User: A phenylalanine on a short helix stands out at this site on a bacterial MoaD/ThiS family protein, the target of a 93-residue minibinder.

Target sequence: MPVIKIPSQLRPQTDGQDSVQVEGSTVGEAVKNLAEKYPALKDRLFDEKGELRRYINIYLGDEDIRFLDNLETSLEENSELALVPAIAGG

Starting binder: PPPTKNELAVILHYQHLGTQKLHLEMFANGEISIEQALEAFDDYQDIDERQVRYLKKKLPDPALAKALVADAEKGFAEFKPAHEAIVARRRRQ

Predicted complex (target, then binder):
Amino acid sequence: MPVIKIPSQLRPQTDGQDSVQVEGSTVGEAVKNLAEKYPALKDRLFDEKGELRRYINIYLGDEDIRFLDNLETSLEENSELALVPAIAGG
Amino acid sequence: PPPTKNELAVILHYQHLGTQKLHLEMFANGEISIEQALEAFDDYQDIDERQVRYLKKKLPDPALAKALVADAEKGFAEFKPAHEAIVARRRRQ
Repeated sequence: MPVIKIPSQLRPQTDGQDSVQVEGSTVGEAVKNLAEKYPALKDRLFDEKGELRRYINIYLGDEDIRFLDNLETSLEENSELALVPAIAGG
Repeated sequence: PPPTKNELAVILHYQHLGTQKLHLEMFANGEISIEQALEAFDDYQDIDERQVRYLKKKLPDPALAKALVADAEKGFAEFKPAHEAIVARRRRQ
């Protein structure tokens, strides 16, 4: 399963975990499944329209997914994602 | 048309620098706490490190990569004294 690294600013919403394994064949599916597993993340990650907030950066390894296919970027079983907010929440 | 990888790297570089400045303004205006400011700094450092690694390894234009890396290092060095002042304030508490 892909793993999502959880940034310091979001760890309270994942019970203090710094990484979470989730199912997903694309970045978008994996992030959606993360938010389903930890509902406290939904408002931190998604707006009222259900779209990813623009200040959430997502990396596949060291590649910002904007260099790839954004949320449609394909994942492999050993993929490592990182969520990194660009602006402090608050 | 969508930006090339070289164009996108320039856009993301300046977006990151602008976000660092905004973060400091939010702390100065009381919009975030000292603890939030310190946690956000860690995340900005993470972003900076990932972008620098990508620029060095993957950006198609190596001269542009070198220029953007140098500018990122300069920008972070200018941000660092403000961060150190915030750390010093917390130690006195």

How do the two fit together?

Reply: All structures and outcomes here are computed, and none has been confirmed by experiment. The binder's first helix lies against target Phe67 and Arg66. Its second helix runs past target Gln9 and the stretch from Val84 to Ala88, reaching an acidic loop at target Asp62 and Glu63. Each round makes substitutions in the binder and is compared with the parent sequence, the best design up to that point.

User: Binder Gln51, in the second helix, has no consistent contact with the target. What does Gln51Ile do?

Reply: Predicted affinity decreases. Ile51 reaches target Tyr59, but neighbouring binder Arg50 loses its salt bridge to target Asp62, and some packing on target Val84 and Ala88 disappears. Those losses probably outweigh the new contact.

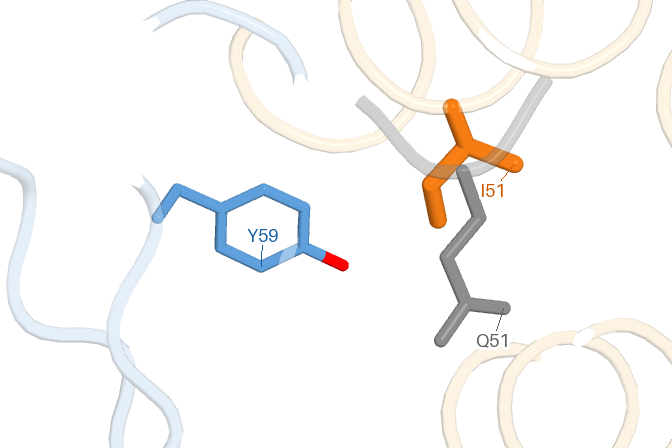
Gln51Ile beside target Tyr59, with the old side chain gray, the new one orange and the target blue. In every panel, a dashed line is a polar contact in that particular model; a bond that most other predictions lack is treated as absent in the text.

User: Binder Arg53 forms a salt bridge with target Asp62. What about Arg53Ile?

Reply: It gives a predicted loss. Isoleucine still touches Asp62 but cannot pair with its charge, which is the likely cost. Binder Ile32 also slips off target Ala88.

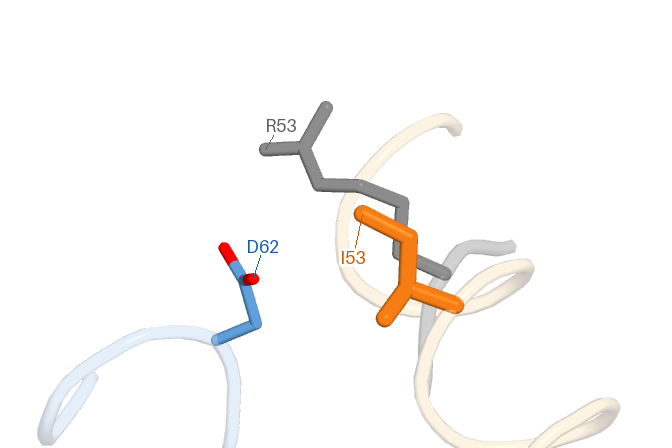
Arg53Ile beside target Asp62.

User: In the first helix, Gln15 hydrogen-bonds to target Arg66. How does Gln15Trp fare?

Reply: It is predicted to weaken binding greatly. No reliable arrangement of the complex emerges, so the new contacts are unknown. A bulky indole may fit poorly where a slim polar group meets the arginine.

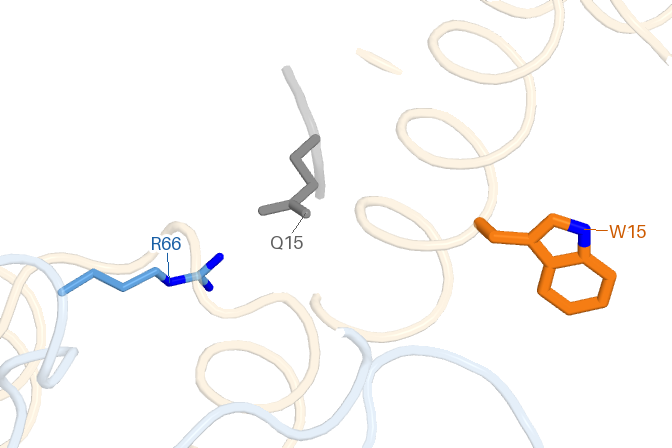
Gln15Trp overlaid on the parent's pose, with target Arg66.

User: Binder Ala9 rests against target Phe67. What happens with Ala9Glu?

Reply: The predicted loss is large, and the binder's placement becomes uncertain. A longer, charged side chain probably suits this close approach to an aromatic ring poorly.

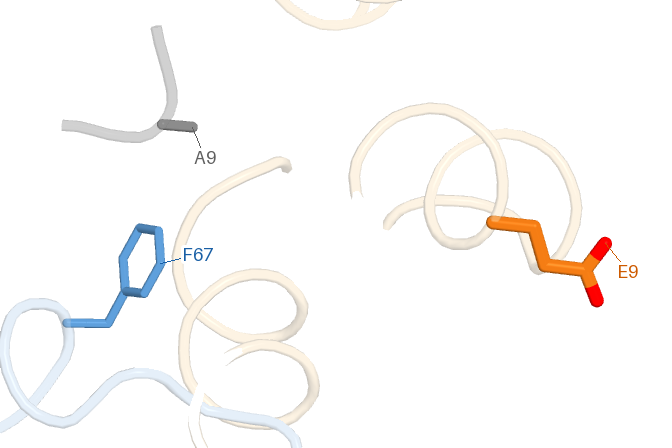
Ala9Glu overlaid on the parent's pose, with target Phe67.

User: Tyr44, in the binder's second helix, touches target Ala86 and hydrogen-bonds to its backbone. And Tyr44Leu?

Reply: Predicted affinity increases greatly, and this variant becomes the parent sequence. Leu44 keeps the packing on Ala86 without the hydrogen bond, while binder Leu12 loses touch with target Asp64. Leucine may sit more comfortably against this nonpolar stretch, though the contacts alone do not explain the gain.

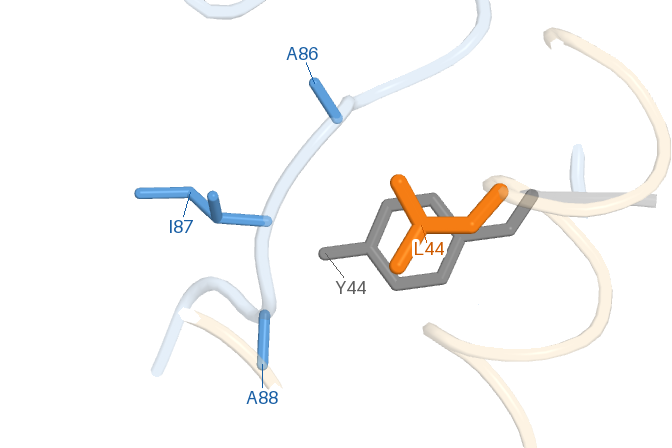
Tyr44Leu with target Ala86, Ile87 and Ala88.

User: Binder Asp46 only grazes target Val84. What comes of Asp46Phe?

Reply: A large predicted loss, with no dependable pose to inspect. The ring may be too big for the space, even beside a hydrophobic valine.

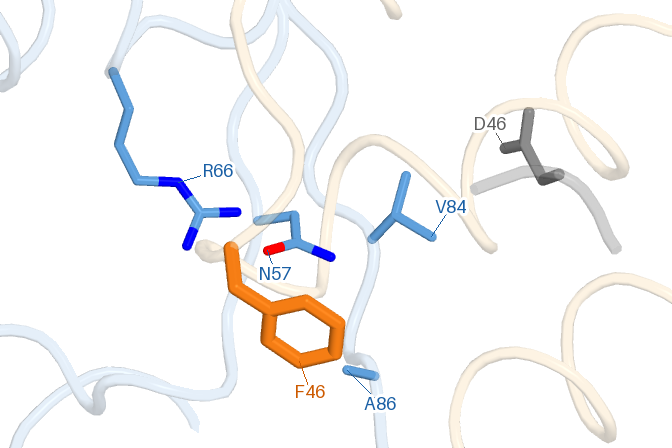
Asp46Phe overlaid on the parent's pose, with target Asn57, Arg66, Val84 and Ala86.

User: Binder Gln36 brushes the target's tail, Ala88 to Gly90, and binder Ile47 packs against target Val84 and Ala86. What do Gln36Tyr and Ile47Asn do together?

Reply: Predicted affinity decreases sharply. Tyr36 meets target Gln9, and Asn47 hydrogen-bonds to target Asn57, Tyr59 and the Pro85 backbone. However, binder Lys5, Ala40 and Asp43 lose their packing on target Phe67, Ala88 and Val84, respectively. The new bonds may not repay burying a polar group, but neither substitution can be blamed alone.

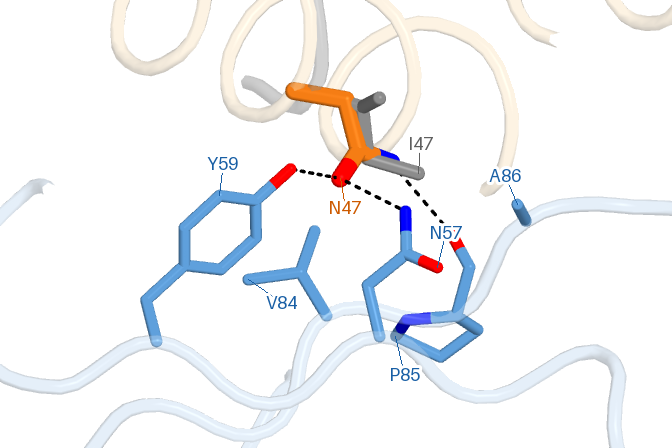
Ile47Asn among target Asn57, Tyr59, Val84, Pro85 and Ala86.

User: Binder Ala40 sits on target Ala88, and binder Asp46 skims target Val84. How about Ala40Ser with Asp46Thr?

Reply: The pair is predicted to weaken binding. Ser40 stays on Ala88 and Thr46 packs against Val84, so the contacts offer no clear explanation.

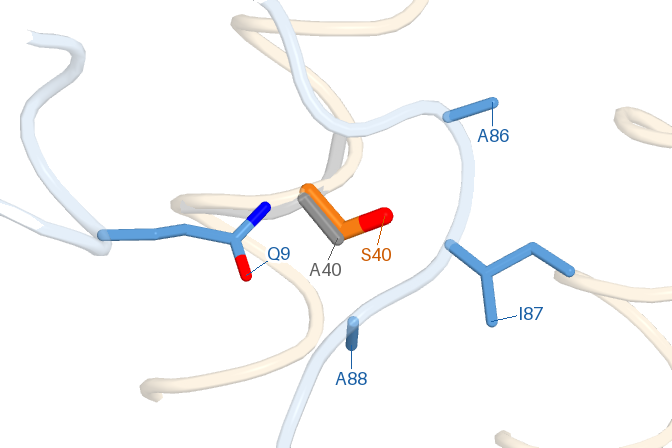
Ala40Ser with target Gln9, Ala86, Ile87 and Ala88.

User: What if binder Arg53, paired with target Asp62, takes the substitution Arg53Lys?

Reply: Predicted affinity is essentially unchanged, and the parent sequence keeps arginine. Lysine preserves the salt bridge and lies against Asp62. Set beside the isoleucine result, this suggests that the positive charge matters more than the group carrying it.

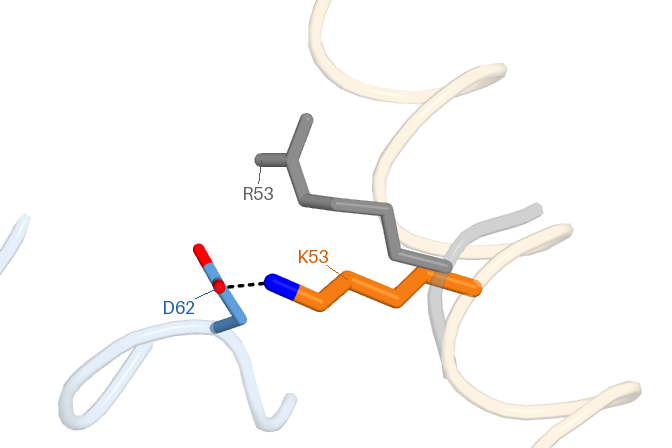
Arg53Lys beside target Asp62.

User: Binder Leu8 leans on target Arg66 and Phe67. What does Leu8Tyr do alongside Arg53His, at that same salt bridge?

Reply: Together they bring a large predicted loss, and the binder cannot be placed with confidence. Tyrosine may crowd the site, and histidine, mostly neutral, would be a poorer partner for aspartate. Their effects cannot be separated.

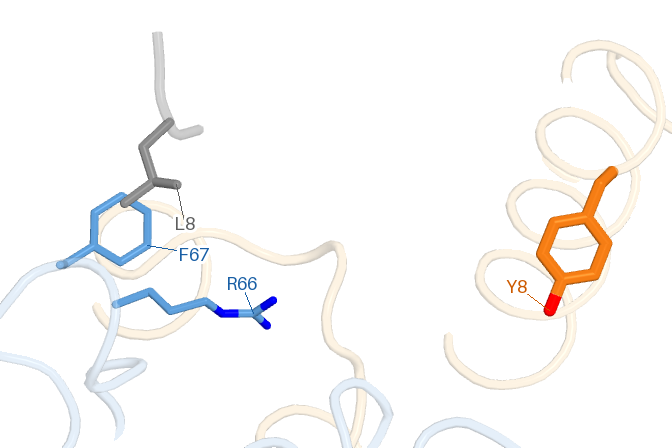
Leu8Tyr overlaid on the parent's pose, with target Arg66 and Phe67.

User: Binder Arg50 lies against target Tyr59, hydrogen-bonds to the target's Gly61 backbone and pairs with its Asp62. What follows from Arg50Leu?

Reply: Predicted affinity decreases steeply. There is no trustworthy pose, but leucine can supply neither the hydrogen bond nor the charge, which probably removes an anchor on the acidic loop.

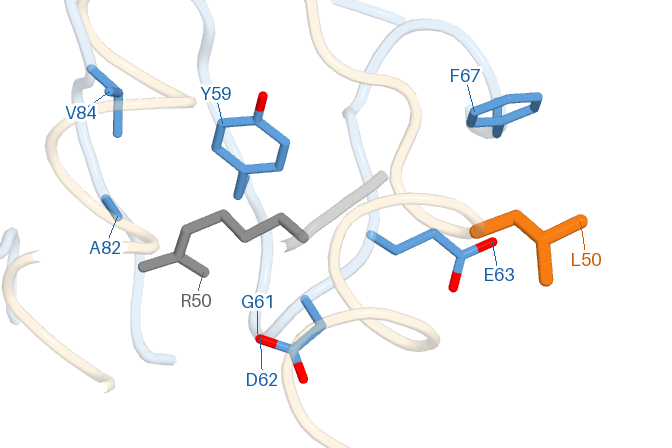
Arg50Leu overlaid on the parent's pose, with target residues including Tyr59, Gly61 and Asp62.

User: Back at binder Gln36, which lightly touches the target's tail, what does Gln36Leu do alone?

Reply: Predicted binding stays about level, so glutamine remains. Leu36 packs against target Gln9 and Ala88, suggesting that extra contact at this edge is worth little.

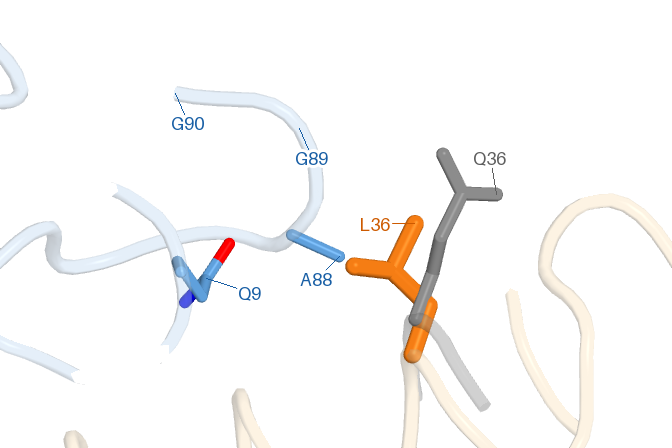
Gln36Leu with target Gln9, Ala88, Gly89 and Gly90.

User: Binder Ala9 and Tyr54 both touch target Phe67, and Tyr54 also meets target Glu63. What about Ala9Val plus Tyr54Val?

Reply: They are predicted to weaken binding greatly, leaving the complex unresolved. Valine might be too bulky at position 9, too short at position 54, or both.

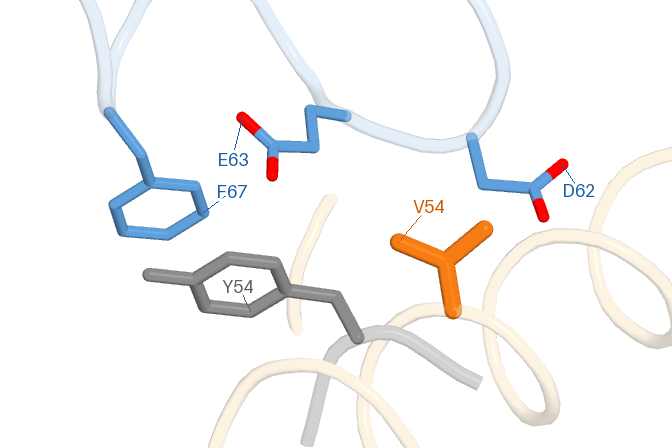
Tyr54Val with target Asp62, Glu63 and Phe67.

User: And Tyr54Phe alone, at that contact with target Glu63 and Phe67?

Reply: That is a predicted loss. Phe54 keeps both contacts, and binder Glu39 gains one with target Ser8. The tyrosine hydroxyl may suit the polar surroundings, although no specific hydrogen bond accounts for the difference.

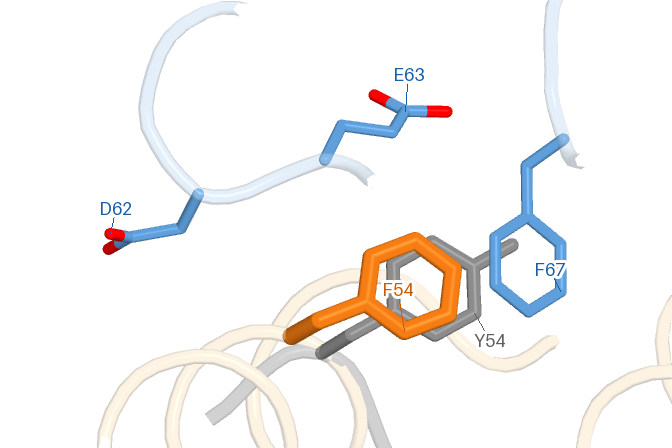
Tyr54Phe with target Asp62, Glu63 and Phe67.

User: Binder Lys5, early in the first helix, also lies on target Phe67. How does Lys5Met do?

Reply: Predicted affinity decreases greatly, and no convincing pose remains. Methionine could offer similar packing, so lysine's charge may matter near this acidic part of the target, but the contacts do not show why.

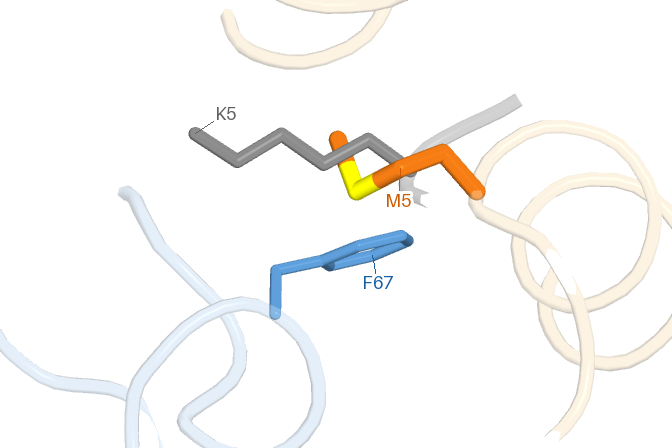
Lys5Met beside target Phe67.

User: What does Tyr54Trp do to the binder's contact with target Glu63 and Phe67?

Reply: It is predicted to weaken binding. Trp54 retains both partners and adds target Asp62, but binder Lys58 loses its salt bridge to Glu63. With phenylalanine also falling short, tyrosine's combination of size and polar tip seems the better match.

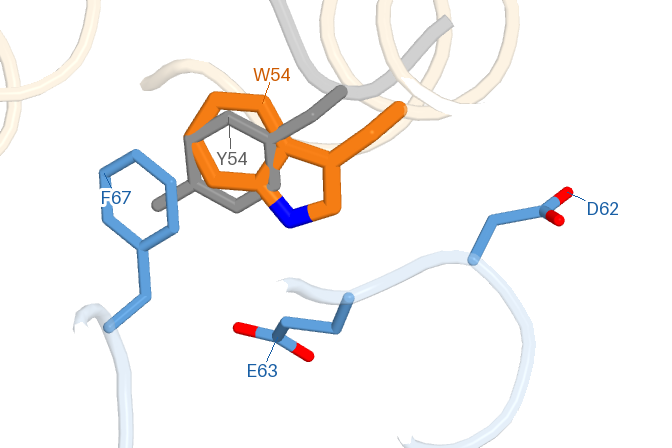
Tyr54Trp with target Asp62, Glu63 and Phe67.

User: Thr19, in the binder's first helix, touches target Ala86, while Glu39, in its second, scarcely reaches target Ser8 and Gln9. What about Thr19Tyr with Glu39Ala?

Reply: They give a predicted gain, and both enter the parent sequence. Tyr19 spreads across target Tyr55, Ala86 and Ile87, and Ala39 settles against Gln9. The ring plausibly covers more nonpolar surface, and alanine favors a helix, but the credit cannot be divided.

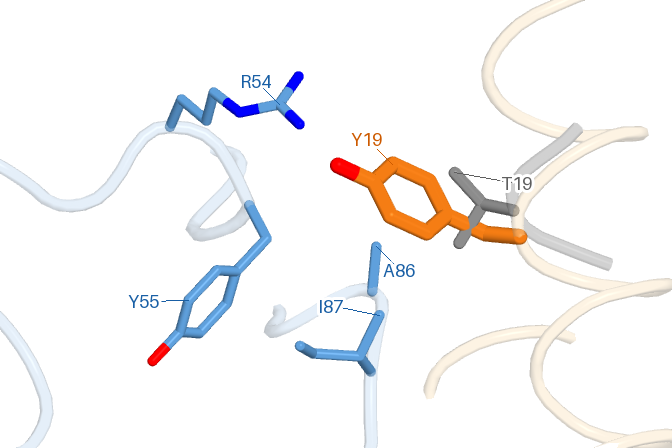
Thr19Tyr with target Arg54, Tyr55, Ala86 and Ile87.

User: Binder Leu12 sits against target Arg66 and Phe67, and binder Arg50 engages target Tyr59, Gly61 and Asp62. How do Leu12Phe and Arg50Lys fare?

Reply: The predicted loss is large, and the binding arrangement is unclear. Phenylalanine may overfill its space, while lysine keeps the charge without arginine's reach or flat hydrogen-bonding group. Either could be responsible.

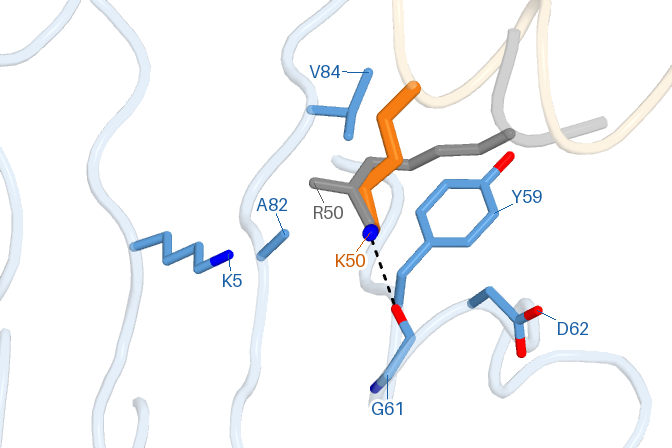
Arg50Lys with target residues including Tyr59, Gly61 and Asp62.

User: Binder Gln15 has that hydrogen bond to target Arg66. What does Gln15Glu do?

Reply: It is predicted to strengthen binding and is carried forward. Glu15 forms a salt bridge with Arg66, and binder Asp43 gains hydrogen bonds to the backbone of target Ser8 and Gln9. Unlike tryptophan, glutamate keeps glutamine's shape while adding a complementary charge, which probably explains the gain.

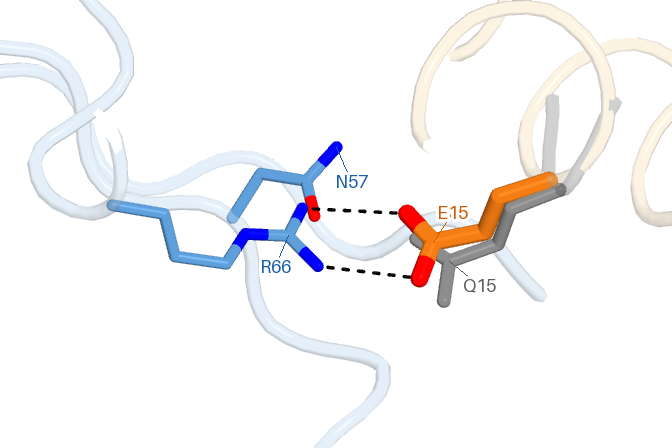
Gln15Glu with target Asn57 and Arg66.

User: Which design ranks highest overall?

Reply: The one combining Gln15Glu, Thr19Tyr, Glu39Ala and Tyr44Leu. It shows a large predicted gain over the start and a confidently modelled interface.

Its sequence is: PPPTKNELAVILHYEHLGYQKLHLEMFANGEISIEQALAAFDDLQDIDERQVRYLKKKLPDPALAKALVADAEKGFAEFKPAHEAIVARRRRQ

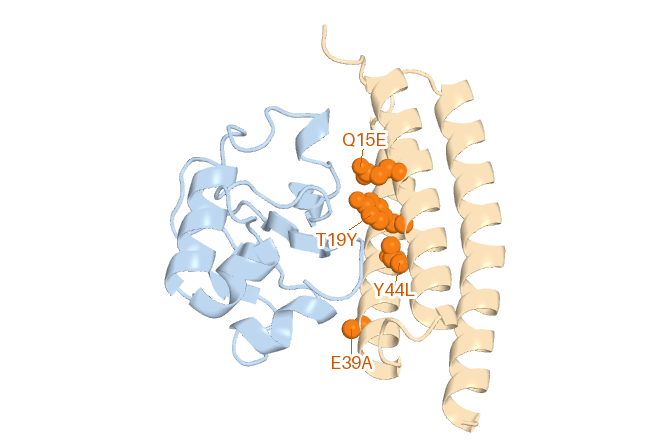
The whole complex, with the target pale blue, the binder pale orange and side chains differing from the start as orange spheres.

User: So what does this target want from a binder?

Reply: Around target Phe67, the predictions favor binder Lys5, Leu8, a small Ala9, Leu12 and Tyr54, although the two leucines are varied only in pairs of substitutions. They also favor complementary charges: binder Glu15 facing target Arg66, and binder Arg50 plus arginine or lysine at position 53 facing target Asp62.

Along target Val84 to Ala88, they favor largely nonpolar packing from binder Leu44, Ile47 and Ala40, with Tyr19 supported jointly with Ala39. Binder Asp43 adds modelled hydrogen bonds at target Ser8 and Gln9.

They disfavor bulky rings at binder positions 15 and 46, glutamate at 9, isoleucine at 51, other aromatics at 54, and nonpolar replacements for the positive charges at 5, 50 and 53. An added contact is no guarantee of a predicted gain, especially when a salt bridge is lost along the way.